# Substitutions in a minibinder for a Clostridiaceae HAD hydrolase-like protein

The target is a HAD hydrolase-like protein from Clostridiaceae.

Target sequence: MIKGVIFDLDGVLVSTDELHYEAWKRLAEELGIDNFTKEDNEKQRGVSRMESLEVVLQKGNKEYSQEEKVVLADRKNSYYVEMLQKLDSSALLNGAVETLKMLREKGYKTAVGSASKNAPLIIEKTGLSPLIDKISCGLDITKSKPDPEVL

Starting binder sequence: DDEELGRISLFLGPDYVMVGTDSDLPEPEDIFADAPEVDEEQFYEDLYEMLRFLLAGPNQEFELIEREDLGDNRFRLIYRVRRRRDDDDQ

A model of the two together, with the target as the first chain:
């Protein structure tokens, strides 16, 4: 009854960590926060986008309303999506292409399952499209209740 | 010495295996409804080769650290990925 393999995208097939860091750093600089570092960015791993925003804001000295925070988080996301347009195969993790090729050579179906609505763009820009039979993204309610990576 | 580099989670469903790094993997709906069934024993042998391939560097190994029965023929496996040290036998 097994028919194929579904891969989570980020952390398995690709890494977008640098783009997230660059997007947060850009937001920080616009807010006058010049000391946002990769160490700060490490505190953002695995948390919601609003929690990630708090990691940035705590480095500054200004308080924001909840409505302002939503706008700031959306602004960071727009920077991230802009950066995704320049993504290429350098974002692929070691073994990702070879694994997908091996499975497909054996006749198995391959798919990506991701909470991110950006998954199709990432798959296209990194060159994975010919190795993926199906994409399931943005509709899985078991994981994406806080939506960290969607426009 | 043997520093953990990360974890690989496998979700073994009735129709698929899902591979991730989050122990709380999303469960997509019937994504392979029209796909042919495969030989399950051969699939798991090939899956084992896939895991070895994901350790593509000679300095990595993985180890099963958790197996959880989720009911309804569903299972979760968690593998620790770590760097080999001086006692690496190649």
């Amino acid at each position: 009854m097994i028919k194929g393999v579904i891969f989570d995208l980020d952390g398995v097939l690709v890494s977008t960590d640098e783009l997230h860091y660059e997007a947060w750093k850009r937001l920080a600089e616009e807010l006058g926060i010049d000391n946002f570092t990769k160490e700060d960015n490490e505190k953002q791993r695995g948390v919601s986008r609003m929690e990630s925003l708090e990691v940035v804001l705590q480095k500054g000295n200004k308080e924001y309303s909840q409505e302002e925070k939503v706008v700031l988080a959306d602004r960071k996301n727009s920077y991230y999506v802009e950066m995704l347009q320049k993504l290429d195969s350098s974002a692929l993790l070691n073994g990702a292409v070879e694994t997908l090729k091996m499975l497909r050579e054996k006749g198995y179906k391959t798919a990506v399952g991701s909470a991110s609505k950006n998954a199709p763009l990432i798959i296209e820009k990194t060159g994975l499209s010919p190795l993926i039979d199906k994409i399931s993204c943005g509709l899985d309610i078991t994981k994406s209740k806080p939506d960290p990576e969607v426009l | 010495d043997d520093e953990e580099l990360g974890r690989i989670s496998l979700f073994l469903g009735p129709d698929y295996v899902m591979v991730g790094t989050d122990s709380d993997l999303p469960e997509p709906e019937d994504i392979f409804a029209d796909a042919p069934e495969v030989d399950e024993e051969q699939f798991y042998e090939d899956l084992y080769e896939m895991l070895r391939f994901l350790l593509a560097g000679p300095n990595q190994e993985f180890e099963l650290i958790e197996r959880e029965d989720l009911g309804d023929n569903r299972f979760r496996l968690i593998y620790r990925v770590r760097r080999r040290r001086d006692d690496d036998d190649q």

All structures here come from a model, and every effect on binding is predicted from them rather than measured.

## Step 1: leucine in place of Gln42

Leucine at this binder loop position is predicted to be harmful, so the starting design remains the reference. Both side chains only graze target Tyr108. Elsewhere, binder Glu49 gains contact with target Met102, but binder Phe32 and Ala33 lose their backbone hydrogen bonds to target Lys3, which may explain the decline.

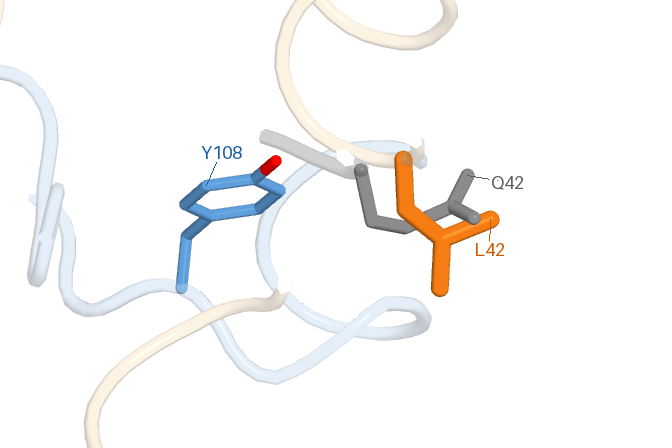
Leucine in place of binder Gln42 beside target Tyr108, with the old side chain gray, the new one orange and target residues blue, as in all close-ups. Only one of the repeated predictions is pictured each time, with dashes for its possible hydrogen bonds; the text follows the consensus of the predictions, so the two can differ.

## Step 2: serine in place of Gln42

With serine at the same position, predicted binding is essentially unchanged, and the reference stays. Serine also just brushes target Tyr108. The glutamine side chain seems dispensable, although a small polar replacement suits the loop better than leucine.

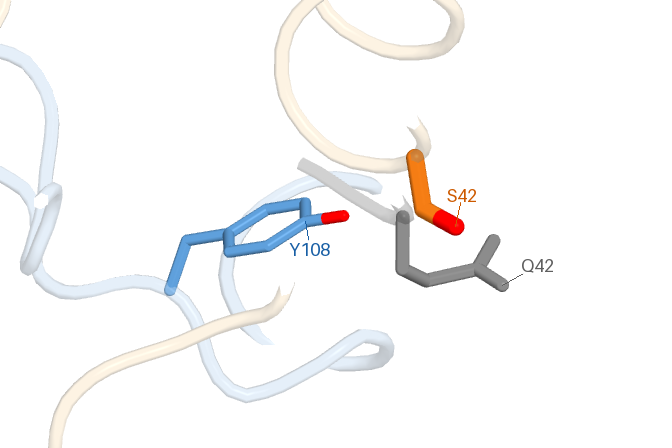
Serine in place of binder Gln42, with target Tyr108.

## Step 3: tyrosine in place of Val17

Tyrosine in the binder's second strand makes it far less likely to bind, by the model, and is dropped. Val17 forms backbone hydrogen bonds with target Gly4 and Ile6, pairing the two strands. The variant has no reliable bound arrangement, perhaps because a large ring cannot fit where the backbones come so close.

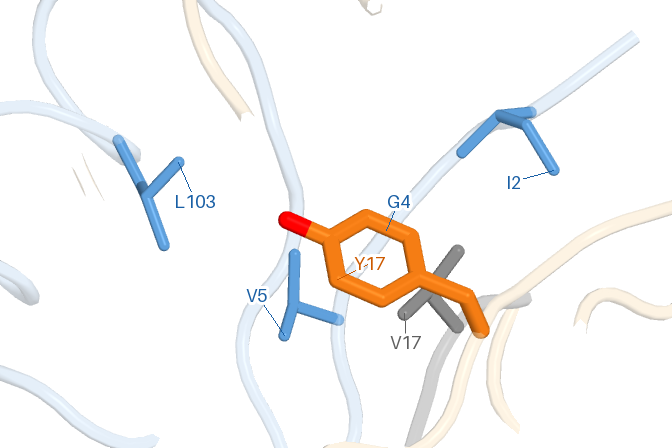
Tyrosine in place of binder Val17, with target Ile2, Gly4, Val5 and Leu103.

## Step 4: aspartate in place of Phe32

Aspartate in this binder loop is predicted to be very harmful and is discarded. Phe32 lies across target Lys3 through Ile6 and Lys109 through Ala111, and its backbone bonds to Lys3. With aspartate, the model cannot place the binder with any certainty. A short, charged side chain is probably a poor cover for this largely nonpolar patch, even with lysines nearby.

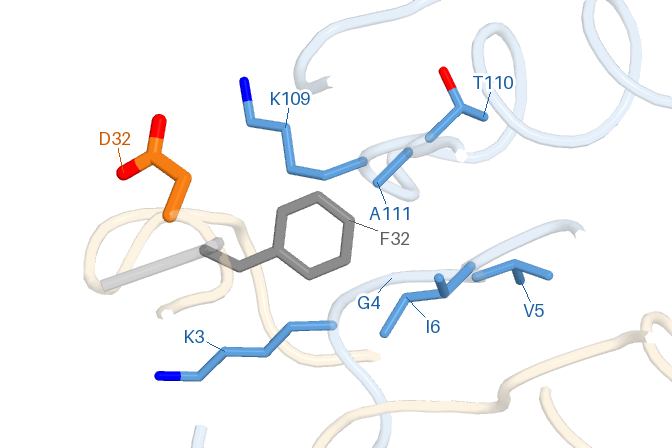
Aspartate in place of binder Phe32, with target Lys3 through Ile6 and Lys109 through Ala111.

## Step 5: phenylalanine in place of Tyr16

Predicted binding is improved by phenylalanine in the second strand, and this variant becomes the reference. Either ring rests against target Ile6, while binder Ile31 now also reaches target Ala111 and Ser136. Removing the hydroxyl may let this hydrophobic cluster settle more snugly.

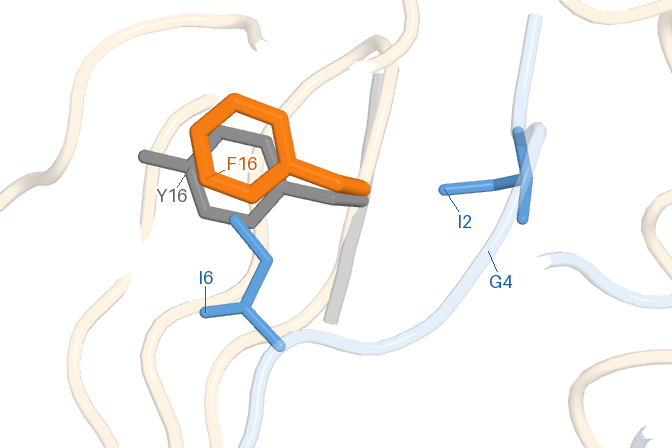
Phenylalanine in place of binder Tyr16, with target Ile2, Gly4 and Ile6.

## Step 6: tyrosine in place of Glu37, methionine in place of Phe53

Together, these loop and helix substitutions are predicted to be harmless but bring no clear gain, so neither is kept. Tyr37 retains the contact with target Met1 and adds Lys3. Met53 stays against target Glu98 and Met102, trading Gly95 for Thr99. Binder Asp15 gains a salt bridge to target Lys3, but binder Pro14 and Met18 lose contacts, and the changes may cancel.

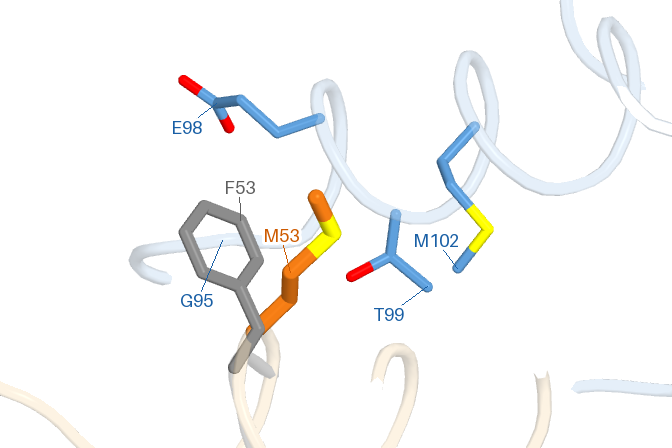
Methionine in place of binder Phe53, with target Gly95, Glu98, Thr99 and Met102.

## Step 7: serine in place of Thr21, phenylalanine in place of Leu54

This loop and helix pair reduces predicted binding and is set aside. Ser21, like the threonine, only skims the target loop around Gly11. Leu54 nestles among target Phe7, Gly95, Ala96 and Thr99, whereas Phe54 makes only glancing contact with Asn94 and Thr99. A rigid ring may fit this recess poorly, though its effect is not isolated.

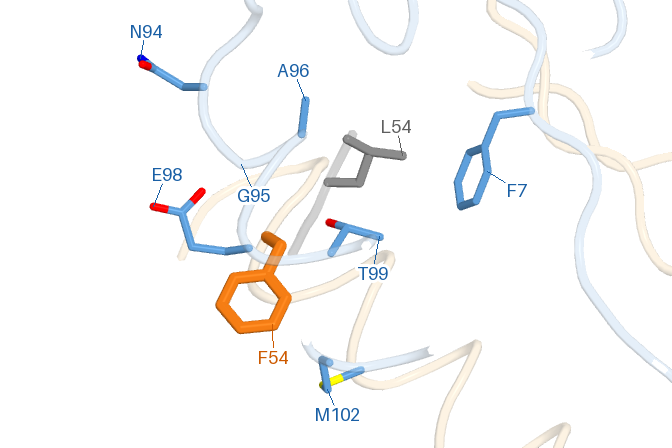
Phenylalanine in place of binder Leu54, with target Phe7, Asn94, Gly95, Ala96 and Thr99 among the residues shown.

## Step 8: asparagine in place of Asp15, glutamate in place of Asp22

These two loop substitutions leave predicted binding about where it was, and the reference stands. Asn15 preserves the aspartate's hydrogen bonds to the backbone of target Met1 and Lys3, which need no charge. Glu22 gives up only a marginal contact with target Lys143.

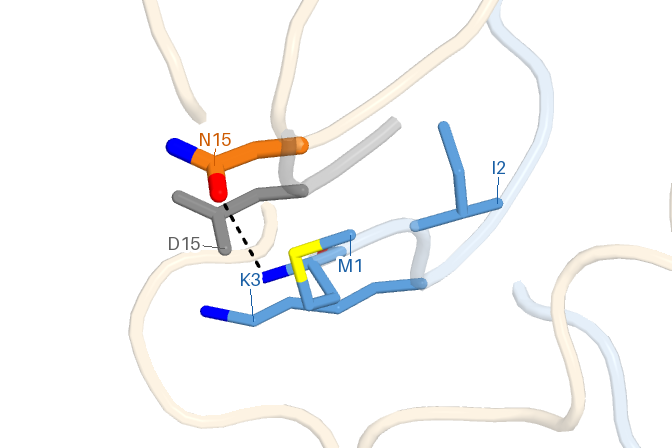
Asparagine in place of binder Asp15, with target Met1, Ile2 and Lys3.

## Step 9: tryptophan in place of Met18, glutamine in place of Asp46

By the model, this strand and helix combination is much less likely to bind, and it is not retained. Trp18 keeps target Ile6 and Asp8 but loses Gly113. Asp46 has a salt bridge to target Lys106 and a hydrogen bond to Tyr108; neutral Gln46 forms neither and scarcely reaches Tyr108. Binder Ile31 also loses the contacts gained in step 5. Either substitution could be responsible.

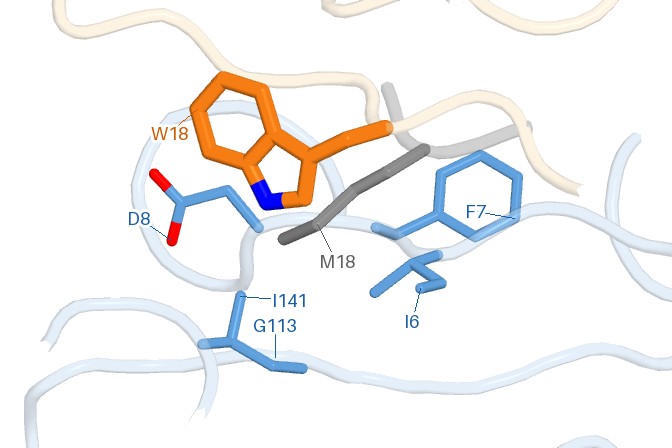
Tryptophan in place of binder Met18, with target Ile6, Phe7, Asp8, Gly113 and Ile141.

## Step 10: methionine in place of Val19, glycine in place of Asp30

Predicted binding is sharply reduced by this pair, which is rejected. In the strand, Met19 keeps valine's backbone bonds to target Ile6 and Asp8 and its contact with Phe7. In the loop, Gly30 loses a faint contact with target Lys3. Neighboring binder residues slip: Met18 leaves target Asp8 and Gly113, and Ile31 leaves Ile6. Methionine's weaker strand preference or glycine's flexibility could loosen the region.

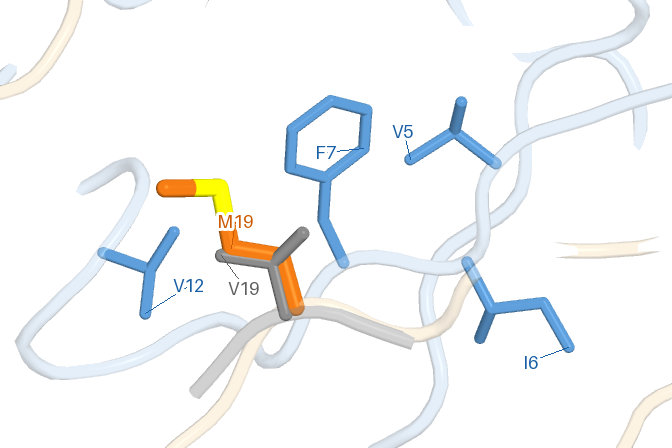
Methionine in place of binder Val19, with target Val5, Ile6, Phe7 and Val12.

## Step 11: asparagine in place of Glu27

Asparagine at this loop position is predicted to be strongly harmful and is not adopted. Glu27 only brushes target Asp140, and Asn27 has no lasting contact with the target. So small a difference does not explain the result.

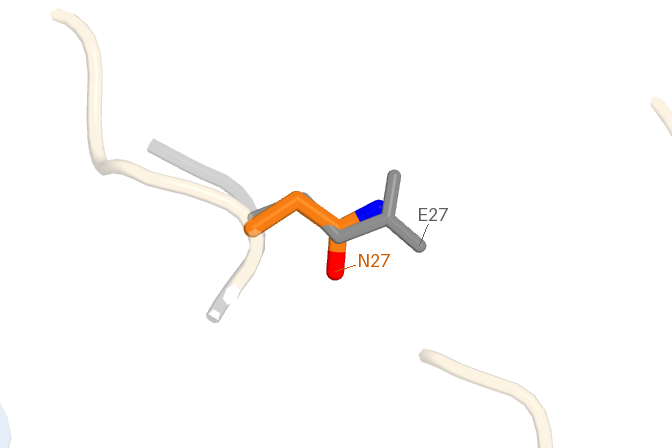
Asparagine in place of binder Glu27, with no target residue close enough to show.

## Step 12: phenylalanine in place of Asp46, methionine in place of Phe53

These substitutions in the binder's first helix are predicted to be helpful, and both enter the reference. Phe46 exchanges the polar bonds to target Lys106 and Tyr108 for packing against Met102, Leu103 and Lys106. Met53 holds on to target Glu98 and Met102 but loses Gly95, and binder Asp15 gains a salt bridge to target Lys3.

Covering the target helix's nonpolar face plausibly repays the lost bonds, something glutamine at position 46 does not offer. Neither substitution is tested alone, however, so they share the credit.

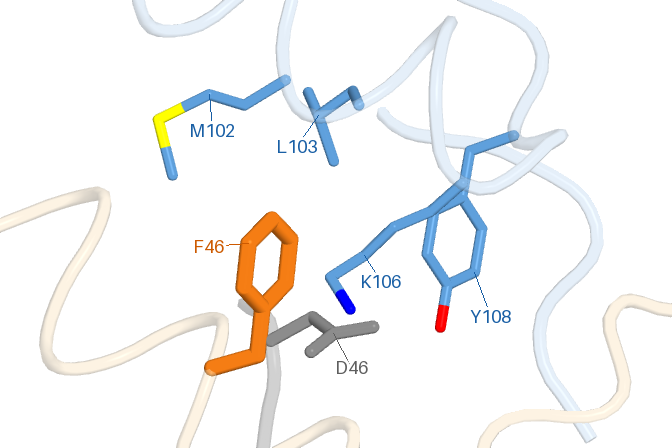
Phenylalanine in place of binder Asp46, with target Met102, Leu103, Lys106 and Tyr108.

## Step 13: valine in place of Ala33

With valine in this loop, the binder is far less likely to bind, by the model, so alanine stays. Ala33 bonds through its backbone to target Lys3, and the variant yields no dependable complex. A side chain branched so near the backbone may distort the loop that also positions binder Phe32.

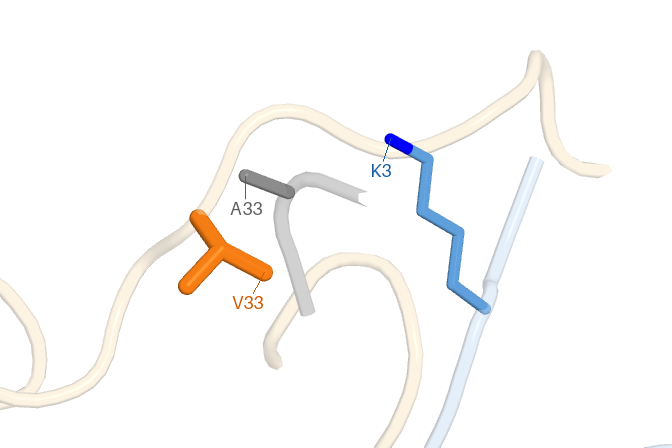
Valine in place of binder Ala33, laid onto the earlier design's pose, with target Lys3.

## Step 14: glutamate in place of Gln60

Glutamate in the third strand greatly reduces predicted binding, and the reference is kept. Neither residue makes steady contact with the target. Binder Met18 loses target Gly113 and binder Pro26 loses Ile141, but the contacts do not show how the added charge does so much damage.

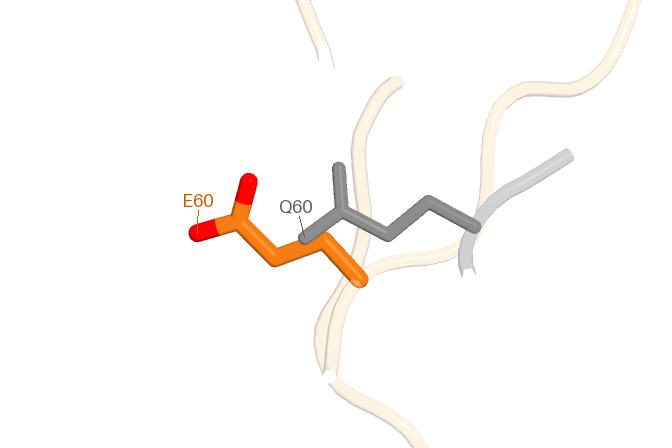
Glutamate in place of binder Gln60, with no target residue close enough to show.

## Step 15: asparagine in place of Met18, isoleucine in place of Val38

The pair is predicted to be severely harmful and goes no further. In the reference, strand residue Met18 lies against target Ile6 and Gly113, while loop residue Val38 bonds to the backbone of target Ile2 and touches Gly107 and Tyr108. The variant finds no convincing placement. Asparagine may remove needed hydrophobic cover, or isoleucine may crowd its site.

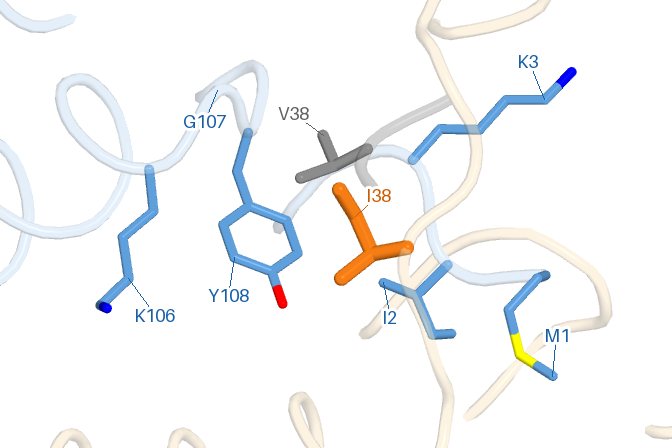
Isoleucine in place of binder Val38, with target Met1 through Lys3 and Lys106 through Tyr108.

## Step 16: leucine in place of Phe11, aspartate in place of Glu66

Predicted binding is improved by these substitutions in the first and third strands, and both are carried into the reference. Neither position steadily touches the target, before or after. Binder Val17 gains target Ile2 and Val5, and binder Thr21 gains Gly11, while binder Met18 and Phe43 lose some packing. The benefit is presumably indirect, perhaps through a shift in the binder's sheet.

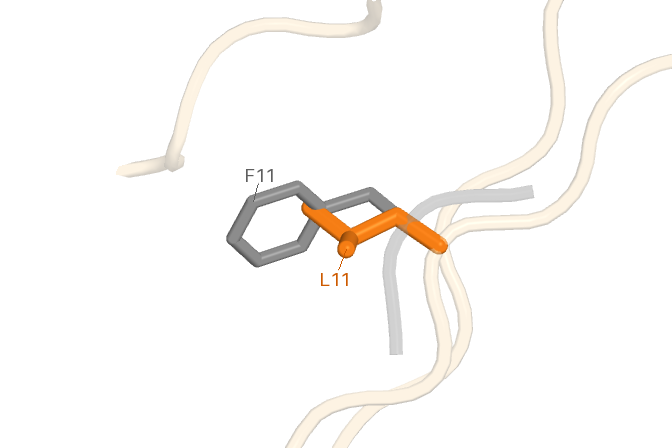
Leucine in place of binder Phe11, with no target residue close enough to show.

## Step 17: asparagine in place of Asp15, tyrosine in place of Phe32

The model makes this double loop variant much less likely to bind, and it is dropped. Asn15 keeps its backbone bond to target Lys3 but loses the salt bridge. Tyr32 touches only target Lys3, abandoning Gly4 through Ile6, Lys109 and Ala111. A hydroxyl unsuited to that patch is a likely cause. Asparagine is tolerated in step 8, but that reference has no Asp15 salt bridge to lose, so it may contribute here.

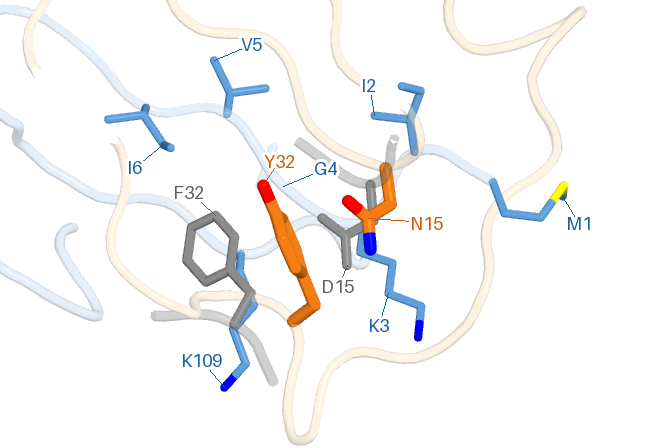
Tyrosine in place of binder Phe32 and asparagine in place of Asp15, with target Met1 through Ile6 and Lys109.

## Step 18: leucine in place of Ile8, glutamate in place of Asp15

Predicted binding falls steeply with this strand and loop pair, and neither substitution is retained. Leu8 loses a slight contact with target Gly11, while Glu15 preserves the backbone bond and salt bridge to target Lys3. Binder Phe32 and Met50 gain packing, but binder Ala33 and Glu37 let go of target Lys3 and binder Val38 leaves Gly107. These mixed changes leave the size of the drop unexplained.

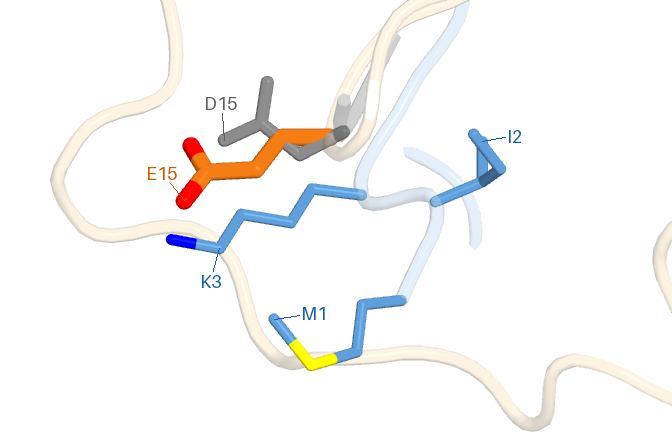
Glutamate in place of binder Asp15, with target Met1, Ile2 and Lys3.

## The final design and what the predictions favor

The best design is the reference from step 16, with Leu11, Phe16, Phe46, Met53 and Asp66. Its predicted binding is much improved over the start, and the model is confident in its interface.

Final binder sequence: DDEELGRISLLLGPDFVMVGTDSDLPEPEDIFADAPEVDEEQFYEFLYEMLRMLLAGPNQEFELIDREDLGDNRFRLIYRVRRRRDDDDQ

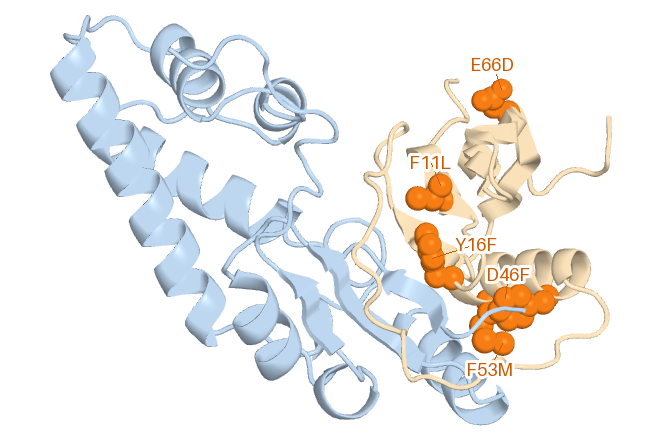
The final complex, with the target pale blue, the binder pale orange and side chains that differ from the start as orange spheres.

The predictions favor a binder that pairs backbone to backbone with target Ile2 through Asp8, using Asp15, Val17, Val19 and Val38. Compact valines appear to suit this pairing, with hydrophobic Phe16 and Met18 alongside and the acidic side chain of Asp15 facing target Lys3. The adjoining binder loop does best with phenylalanine at 32, covering the patch around target Ile6 and Ala111, and small alanine at 33.

Against the target helix from Glu98 to Leu103, the predictions favor nonpolar binder side chains: Phe46, Met50, Met53 and Leu54.

They disfavor an aromatic ring at binder position 17, a polar group at 32, branching at 33 and leucine at 42. Larger residues at 18, 19, 38 and 54 are suspect, though tried only in pairs. Glu27 and Gln60 are also best preserved, since substitutions there are predicted to cost a great deal despite little or no contact with the target.